# Tuning a nanobody against a GS catalytic domain

The target is a protein containing a glutamine synthetase (GS) catalytic domain. The site combines a largely hydrophobic helical face with a neighboring strand and loops.

Target sequence: MMESVVASILELTNQSLYMLTAVNDFDRFVPHFMAPVNISWGGNNRTTLLRIPNSPKANKRIEFRLPSSNAAPELVIIFLLTATLEGLKIKKAYKKIYGSAYDKQYGLTPLLANLIEAKKCFRFIEIIANYTS

Starting nanobody: QVKLQQSGGGLVQPGGSLRLSCAASESISGPSPMGWYRQAPGNQRELVATIINGVLLLYADSVKGRFTISRDNAKNTVYLQMNNLEPGDTAVYYCNLMILDPDGRLLNYWGQGTQVTVSS

Backbone model:
């Protein structure tokens, strides 16, 4: 379950970014000071989009780290809920990042750079339609 | 009808800690988001923290590292541990539960609110 939820969030973030962000949030997708810049996950790693601190299995948690101070929180929550439900269908495994996710050696997919790209790639509404029909 | 009963809150000095609790009157399905919002006078209600599907955590940027949300599924209760409180944390805190109904509507349930005041 946790691995499929991670994969679902990572697969769906860029195509949902238009609903997850406000205009000024893209300025925060920069390296340094614990800002995620790419589609990545790690343990107690403050450079990745998803952070899964080490803990006993009963207390395992996934922190979604996208900066979203001006976004509508309900839309972010709906995205995360939907990604949880879609996780049962996604079989792709994503490599755990142990070092800095800013290191280009990992070949990680960047988060989309601006609102124009986010709008072009926005396909999340098609996924929601499956749950409302 | 689900009811959310809040407890905790109060007056605390800067740097202090409080723990908020919110119990649901009924068993809550695992995916349902449950968490905390806050509203200071003159401001819009803002997200503080939520836990989704018992495993996904979302925090407001302003509280990361200081607040911790947790959920006890057996008690249908969510907790907010608030450490290193600042005057900017002063607000009424509301528990929130979101349920997706069979018609596809997202229903919001709110607790009664509890005042948190951080003042010297």
């Amino acid at each position: 379950m946790m691995e499929s939820v991670v994969a679902s969030i990572l697969e769906l973030t860029n195509q949902s970014l238009y609903m997850l962000t406000a205009v000024n949030d893209f300025d925060r997708f920069v390296p340094h000071f614990m800002a995620p810049v790419n589609i990545s996950w790690g343990g107690n790693n403050r450079t990745t989009l998803l952070r899964i601190p080490n803990s006993p299995k009963a207390n395992k948690r996934i922190e979604f780290r996208l900066p979203s101070s001006n976004a509508a929180p309900e839309l972010v929550i709906i995205f995360l809920l939907t990604a949880t439900l879609e996780g049962l269908k996604i079989k792709k495994a994503y490599k755990k990042i142990y070092g800095s996710a800013y290191d280009k050696q990992y070949g990680l997919t960047p988060l989309l750079a601006n609102l124009i790209e986010a709008k072009k790639c926005f396909r999340f509404i098609e996924i929601i339609a499956n749950y409302t029909s | 009808q689900v009811k959310l009963q809040q407890s905790g809150g109060g007056l605390v000095q800067p740097g202090g800690s409080l723990r908020l609790s919110c119990a649901a009157s009924e068993s809550i399905s695992g995916p349902s988001p449950m968490g905390w919002y806050r509203q200071a006078p003159g401001n819009q209600r803002e997200l503080v923290a939520t836990i989704i599907n018992g495993v996904l955590l979302l925090y407001a940027d302003s509280v990361k590292g200081r607040f911790t949300i947790s959920r006890d599924n057996a008690k249908n209760t969510v907790y907010l541990q608030m450490n290193n409180l600042e005057p900017g944390d002063t607000a009424v805190y509301y528990c929130n539960l979101m349920i997706l109904d069979p018609d596809g509507r997202l229903l919001n349930y709110w607790g009664q609110g509890t005042q948190v005041t951080v003042s010297s």

Numbering is sequential along each chain, not an antibody scheme. All structures and binding effects here are computed, not measured. Each step mutates the incumbent, the best nanobody so far, and is judged against it.

## N53S/M98A

The binder's Asn53 (CDR2) rests on target Thr84, and Met98 (CDR3) on target Glu74 and Ile77. Which way does N53S/M98A move binding?

Predicted binding improves, and both mutations are kept. Ser53 only grazes target Leu81 and Thr84, and Ala98 has no steady contact, but binder Val55 gains target Ile62 and binder Leu100 gains target Leu81. Smaller side chains may let their neighbors settle, though neither mutation can be credited alone.

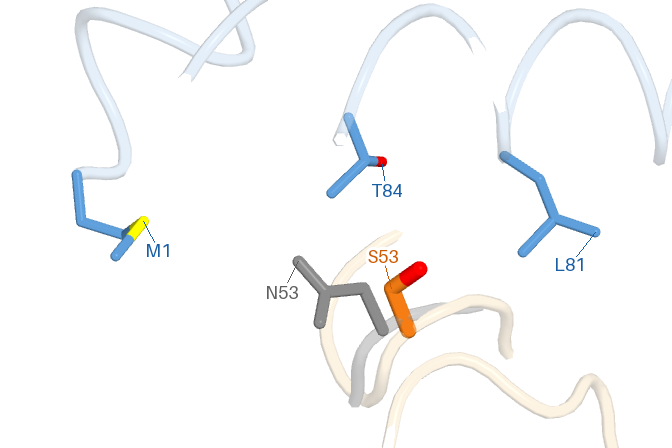
N53S near target Leu81 and Thr84, with the old side chain gray, the new one orange and target residues blue. Dashes in these pictures mark polar contacts in a single prediction; only those that persist from model to model count as bonds in the text.

## L56A

The binder's Leu56 (CDR2) nestles among target Val5, Ile9, Ile62 and Leu80. Does L56A reduce affinity?

Yes, predicted affinity falls sharply, and no reliable binding pose emerges. Alanine's lone methyl probably leaves this hydrophobic pocket unfilled.

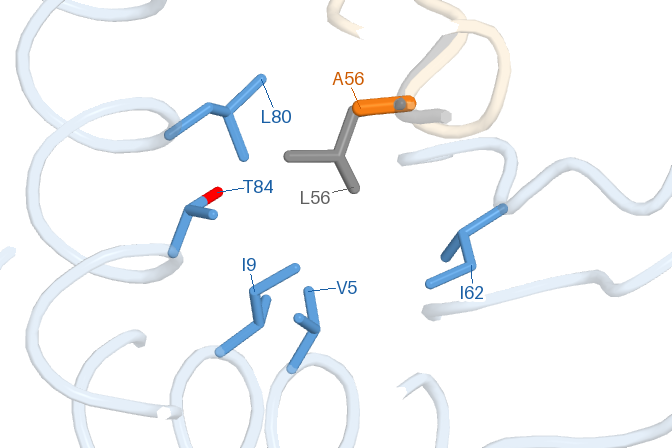
L56A, laid onto the earlier design's pose, with target Val5, Ile9, Ile62 and Leu80.

## S53E/L106F

The binder's Ser53 grazes target Leu81 and Thr84, while Leu106 (CDR3) lies against target Glu74, Ile77 and Ile78. Does S53E/L106F destabilize the association?

Yes, the modelled association is much less stable. Glu53 meets target Leu81, Phe106 touches target Ile78 and Leu81, and binder Leu100 loses that leucine. A charge on a greasy surface or a crowding ring could be responsible.

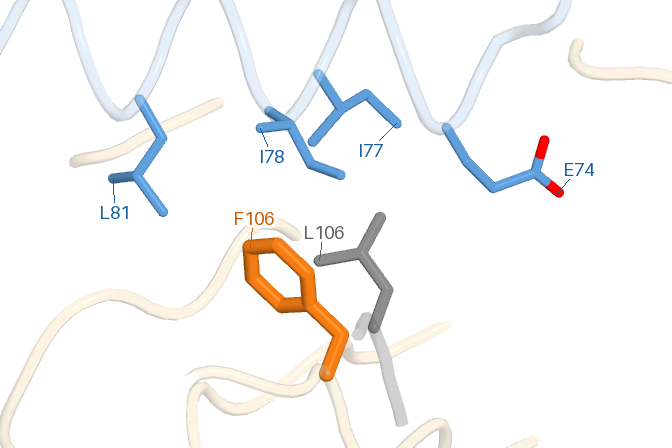
L106F with target Glu74, Ile77, Ile78 and Leu81.

## P33A/D103T

The binder's Pro33 (CDR1) sits on target Ile77 and Leu81, whereas Asp103 (CDR3) has no lasting contact. Is P33A/D103T expected to increase affinity?

Yes, an increase is expected, and both mutations join the incumbent. Ala33 merely brushes the same pair, Thr103 stays free, and binder Ile52 loses target Ile77. The contacts do not explain the gain.

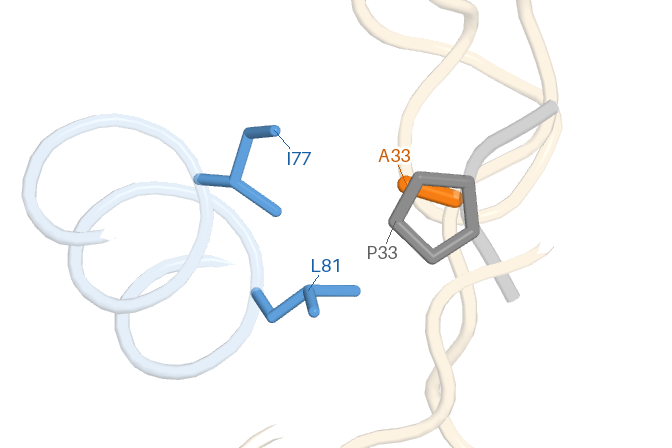
P33A with target Ile77 and Leu81.

## L58A/P102E

The binder's Leu58 (CDR2) leans on target Val76, and Pro102 (CDR3) skims target Tyr131 and Thr132. Does L58A/P102E give better affinity than the incumbent?

No, predicted affinity is poorer. Ala58 makes no steady contact, and Glu102 skims only target Thr132. Elsewhere, binder Pro31 and Tyr37 gain contacts and Leu100 loses one. Lost hydrophobic packing at 58 is a plausible cause, but Glu102 may contribute.

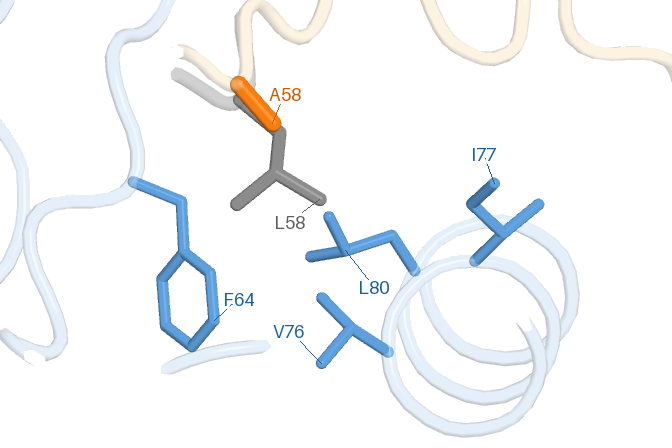
L58A with target Phe64, Val76, Ile77 and Leu80.

## L58P

The incumbent's Leu58 still leans on target Val76. Does L58P bring stronger binding?

No, modelled binding weakens. The pose shifts, Pro58 meets target Pro67, and the backbone hydrogen bond to target Ile62 passes from binder Val55 to Gly54. Like alanine, proline abandons target Val76, suggesting that leucine's reach matters.

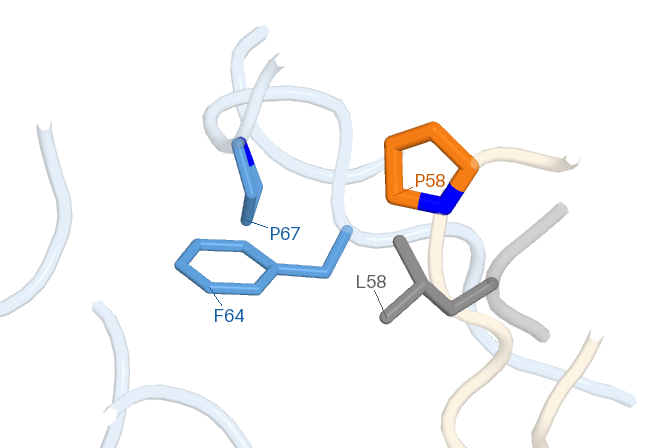
L58P with target Phe64 and Pro67, the old binder laid onto the new pose.

## G54D

The binder's Gly54 (CDR2) hydrogen-bonds through its backbone to target Arg61. In which direction does G54D shift binding?

Predicted binding improves, so Asp54 is carried forward. It keeps the hydrogen bond and adds a salt bridge to target Arg61, against which binder Ile51 also packs. The charge pairing apparently outweighs contacts lost by binder Val55 and Leu100.

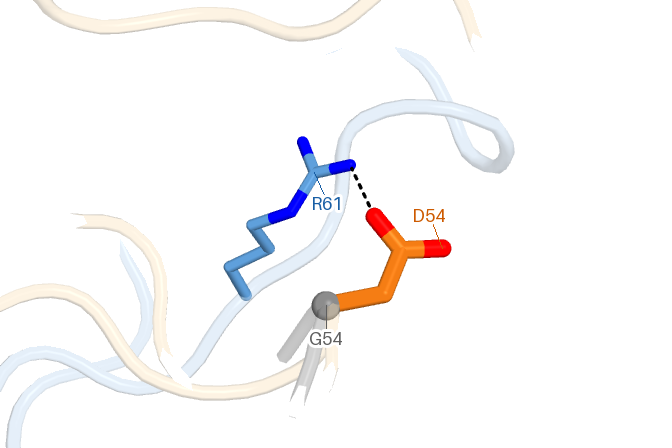
G54D with target Arg61.

## S53W/L100Y

In the incumbent, Ser53 rests on target Thr84, and Leu100 (CDR3) on target Leu81. Does S53W/L100Y lower affinity?

Yes, computed affinity drops steeply. Both rings reach target Leu85, and Tyr100 hydrogen-bonds to target Thr82. However, binder Leu57 loses target Glu63, and binder Leu106 loses target Glu74 and Ile77. The added bulk may lever established contacts apart.

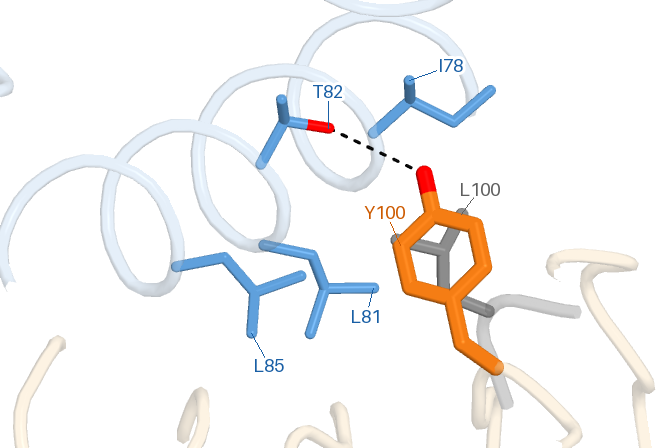
L100Y with target Ile78, Leu81, Thr82 and Leu85.

## L106R

The binder's Leu106 covers target Glu74, Ile77 and Ile78. Does L106R make the complex less stable?

Yes, predicted stability is far lower. Arg106 touches target Glu74 without forming a salt bridge and leaves both isoleucines. Despite the nearby acid, this spot seems to favor a compact hydrophobic side chain.

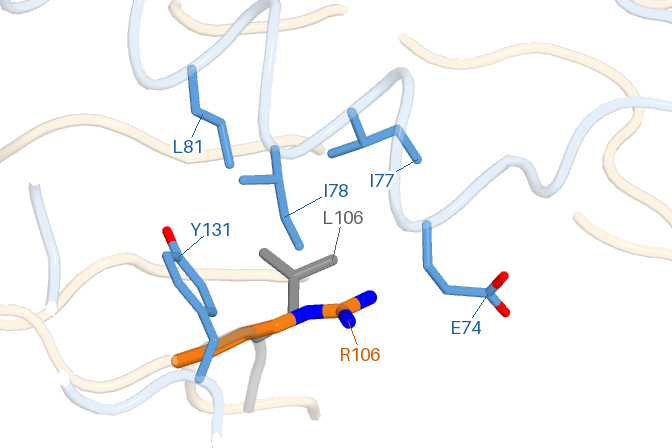
L106R with target Glu74, Ile77, Ile78 and Leu81.

## D54K/L57P

The binder's Asp54 pairs with target Arg61. Its Leu57 (CDR2) touches target Arg61 and Glu63 and forms backbone hydrogen bonds with target Ile62 and Phe64. Should D54K/L57P raise affinity?

No, a large decrease is expected. Lys54 hardly touches target Arg61, Pro57 loses both backbone bonds, and the salt bridge from binder Asp61 to target Arg28 disappears. Lysine brings like charges together and proline lacks an amide hydrogen to donate, so either could do the damage.

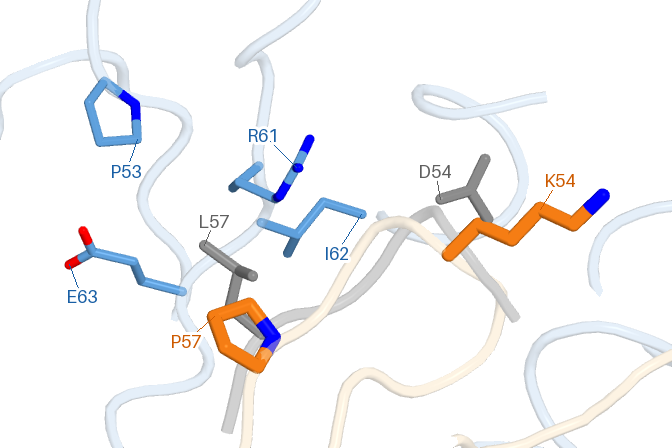
D54K/L57P with target Pro53, Arg61, Ile62 and Glu63.

## N108T

The binder's Asn108 (CDR3) now only brushes target Glu74. Does N108T offer better affinity than the incumbent?

No, predicted affinity is about equal, and the incumbent stays. Thr108 has no steady contact, so the faint touch probably contributes little.

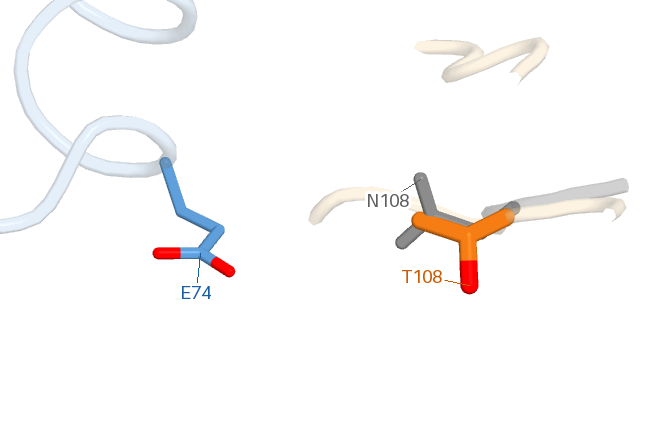
N108T with target Glu74.

## L106Y

The incumbent's Leu106 spans target Glu74, Ile77 and Ile78. Does L106Y strengthen binding?

No, computed binding weakens. Tyr106 retains all three partners, so the contacts alone do not explain the loss. Together with the phenylalanine variant, it hints that a flat ring fits less well than branched leucine.

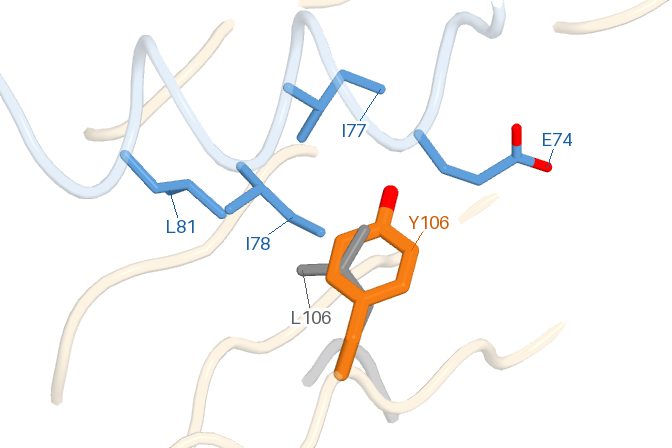
L106Y with target Glu74, Ile77, Ile78 and Leu81.

## S32I/L100V

The binder's Ser32 (CDR1) grazes target Leu81, on which binder Leu100 rests. Which way does binding go with S32I/L100V?

Predicted binding deteriorates. Ile32 still only grazes target Leu81, while Val100 touches it and target Ile78. Binder Val55 gains target Val5, but binder Ile51 loses target Arg61. Shorter valine might alter how the binder sits, though Ile32 cannot be ruled out.

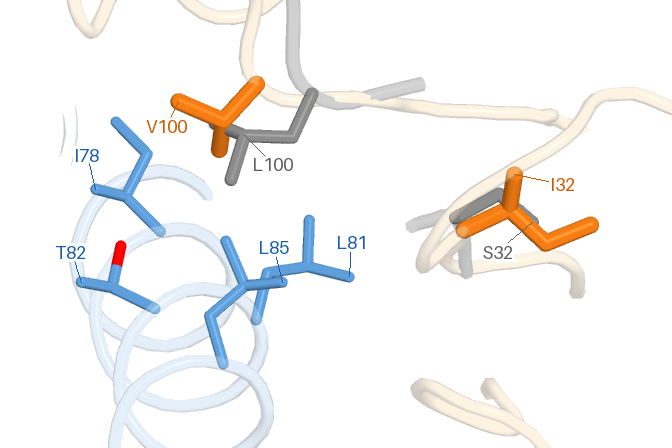
S32I/L100V with target Ile78, Leu81, Thr82 and Leu85.

## S32N

The incumbent's Ser32 has only its glancing contact with target Leu81. Does S32N reduce affinity?

No, predicted affinity holds steady, and the incumbent remains. Asn32 is similarly peripheral, and a new contact between binder Leu100 and target Tyr131 brings no evident benefit.

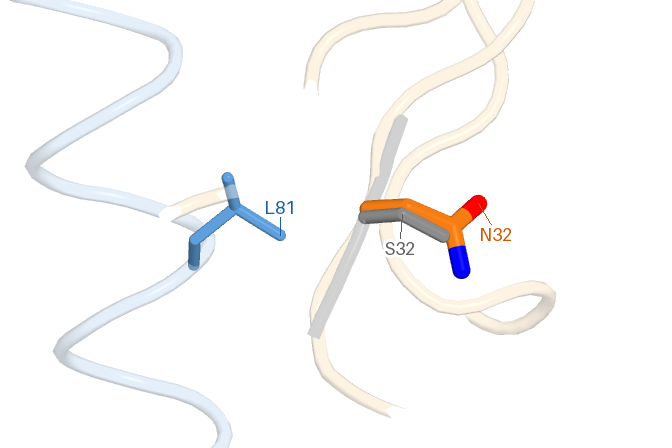
S32N with target Leu81.

## S53T/A98L

The binder's Ser53 sits against target Thr84, while Ala98 has no lasting partner. Does S53T/A98L leave the association less stable?

Yes, predicted stability falls greatly, and no trustworthy pose is found. Both mutations add bulk where trimming accompanied the first step's gain, so crowding is plausible, although the starting design accommodates larger residues at both positions.

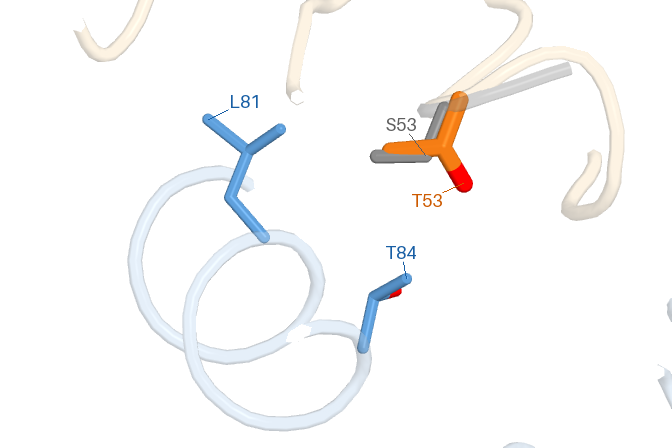
S53T with target Leu81 and Thr84.

## L56F

The binder's Leu56 occupies the pocket of target Val5, Ile9, Ile62 and Leu80. Is L56F expected to increase affinity?

No, a decrease is expected. Phe56 keeps all four partners and adds target Phe64, yet binder Ile51 and Asp54 lose their hold on target Arg61, salt bridge included. With alanine apparently too small, the ring may be large enough to displace the loop.

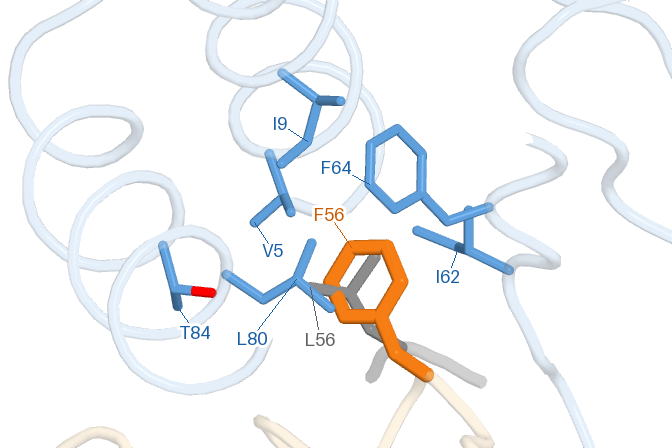
L56F with target Val5, Ile9, Ile62, Phe64 and Leu80.

## The resulting design

The best design carries P33A/N53S/G54D/M98A/D103T. It is predicted to bind far better than the start, with a confidently modelled interface.

Final nanobody: QVKLQQSGGGLVQPGGSLRLSCAASESISGPSAMGWYRQAPGNQRELVATIISDVLLLYADSVKGRFTISRDNAKNTVYLQMNNLEPGDTAVYYCNLAILDPTGRLLNYWGQGTQVTVSS

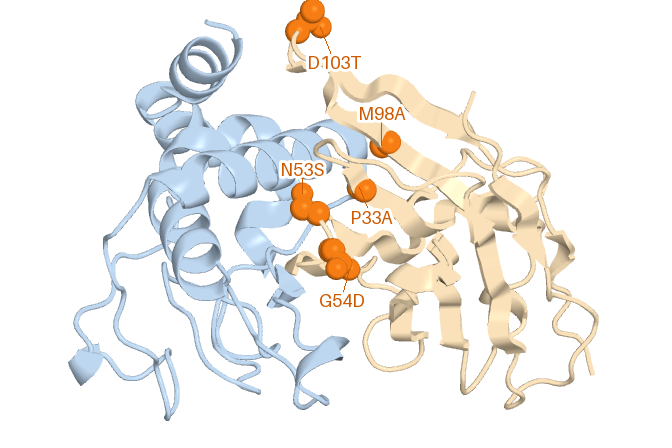
The final complex, with the target pale blue, the binder pale orange and side chains that differ from the start as orange spheres.

## What this target wants

The predictions favor a CDR2 that pairs with the target's strand, with binder Val55 and Leu57 making backbone hydrogen bonds to target Ile62 and Phe64. Beside them, an acid at binder position 54 suits target Arg61, and binder Asp61 pairs with target Arg28.

Leucine is the favored shape for the hydrophobic contacts. Binder Leu56 fills the pocket of target Val5, Ile9, Ile62 and Leu80, Leu58 covers target Val76 and Leu80, and Leu106 covers target Ile77 and Ile78. Binder Leu100 on target Leu81 also looks worth keeping, though it changes only in double mutants. Small residues at binder positions 33, 53 and 98 are favored on similarly indirect evidence, while 32 and 108 tolerate modest polar swaps.

The predictions argue against emptying or overfilling the pocket at binder position 56, rings or arginine at 106, proline at 57 or 58, and probably a positive charge at 54. Extra contacts from a larger side chain can come at the cost of established ones elsewhere.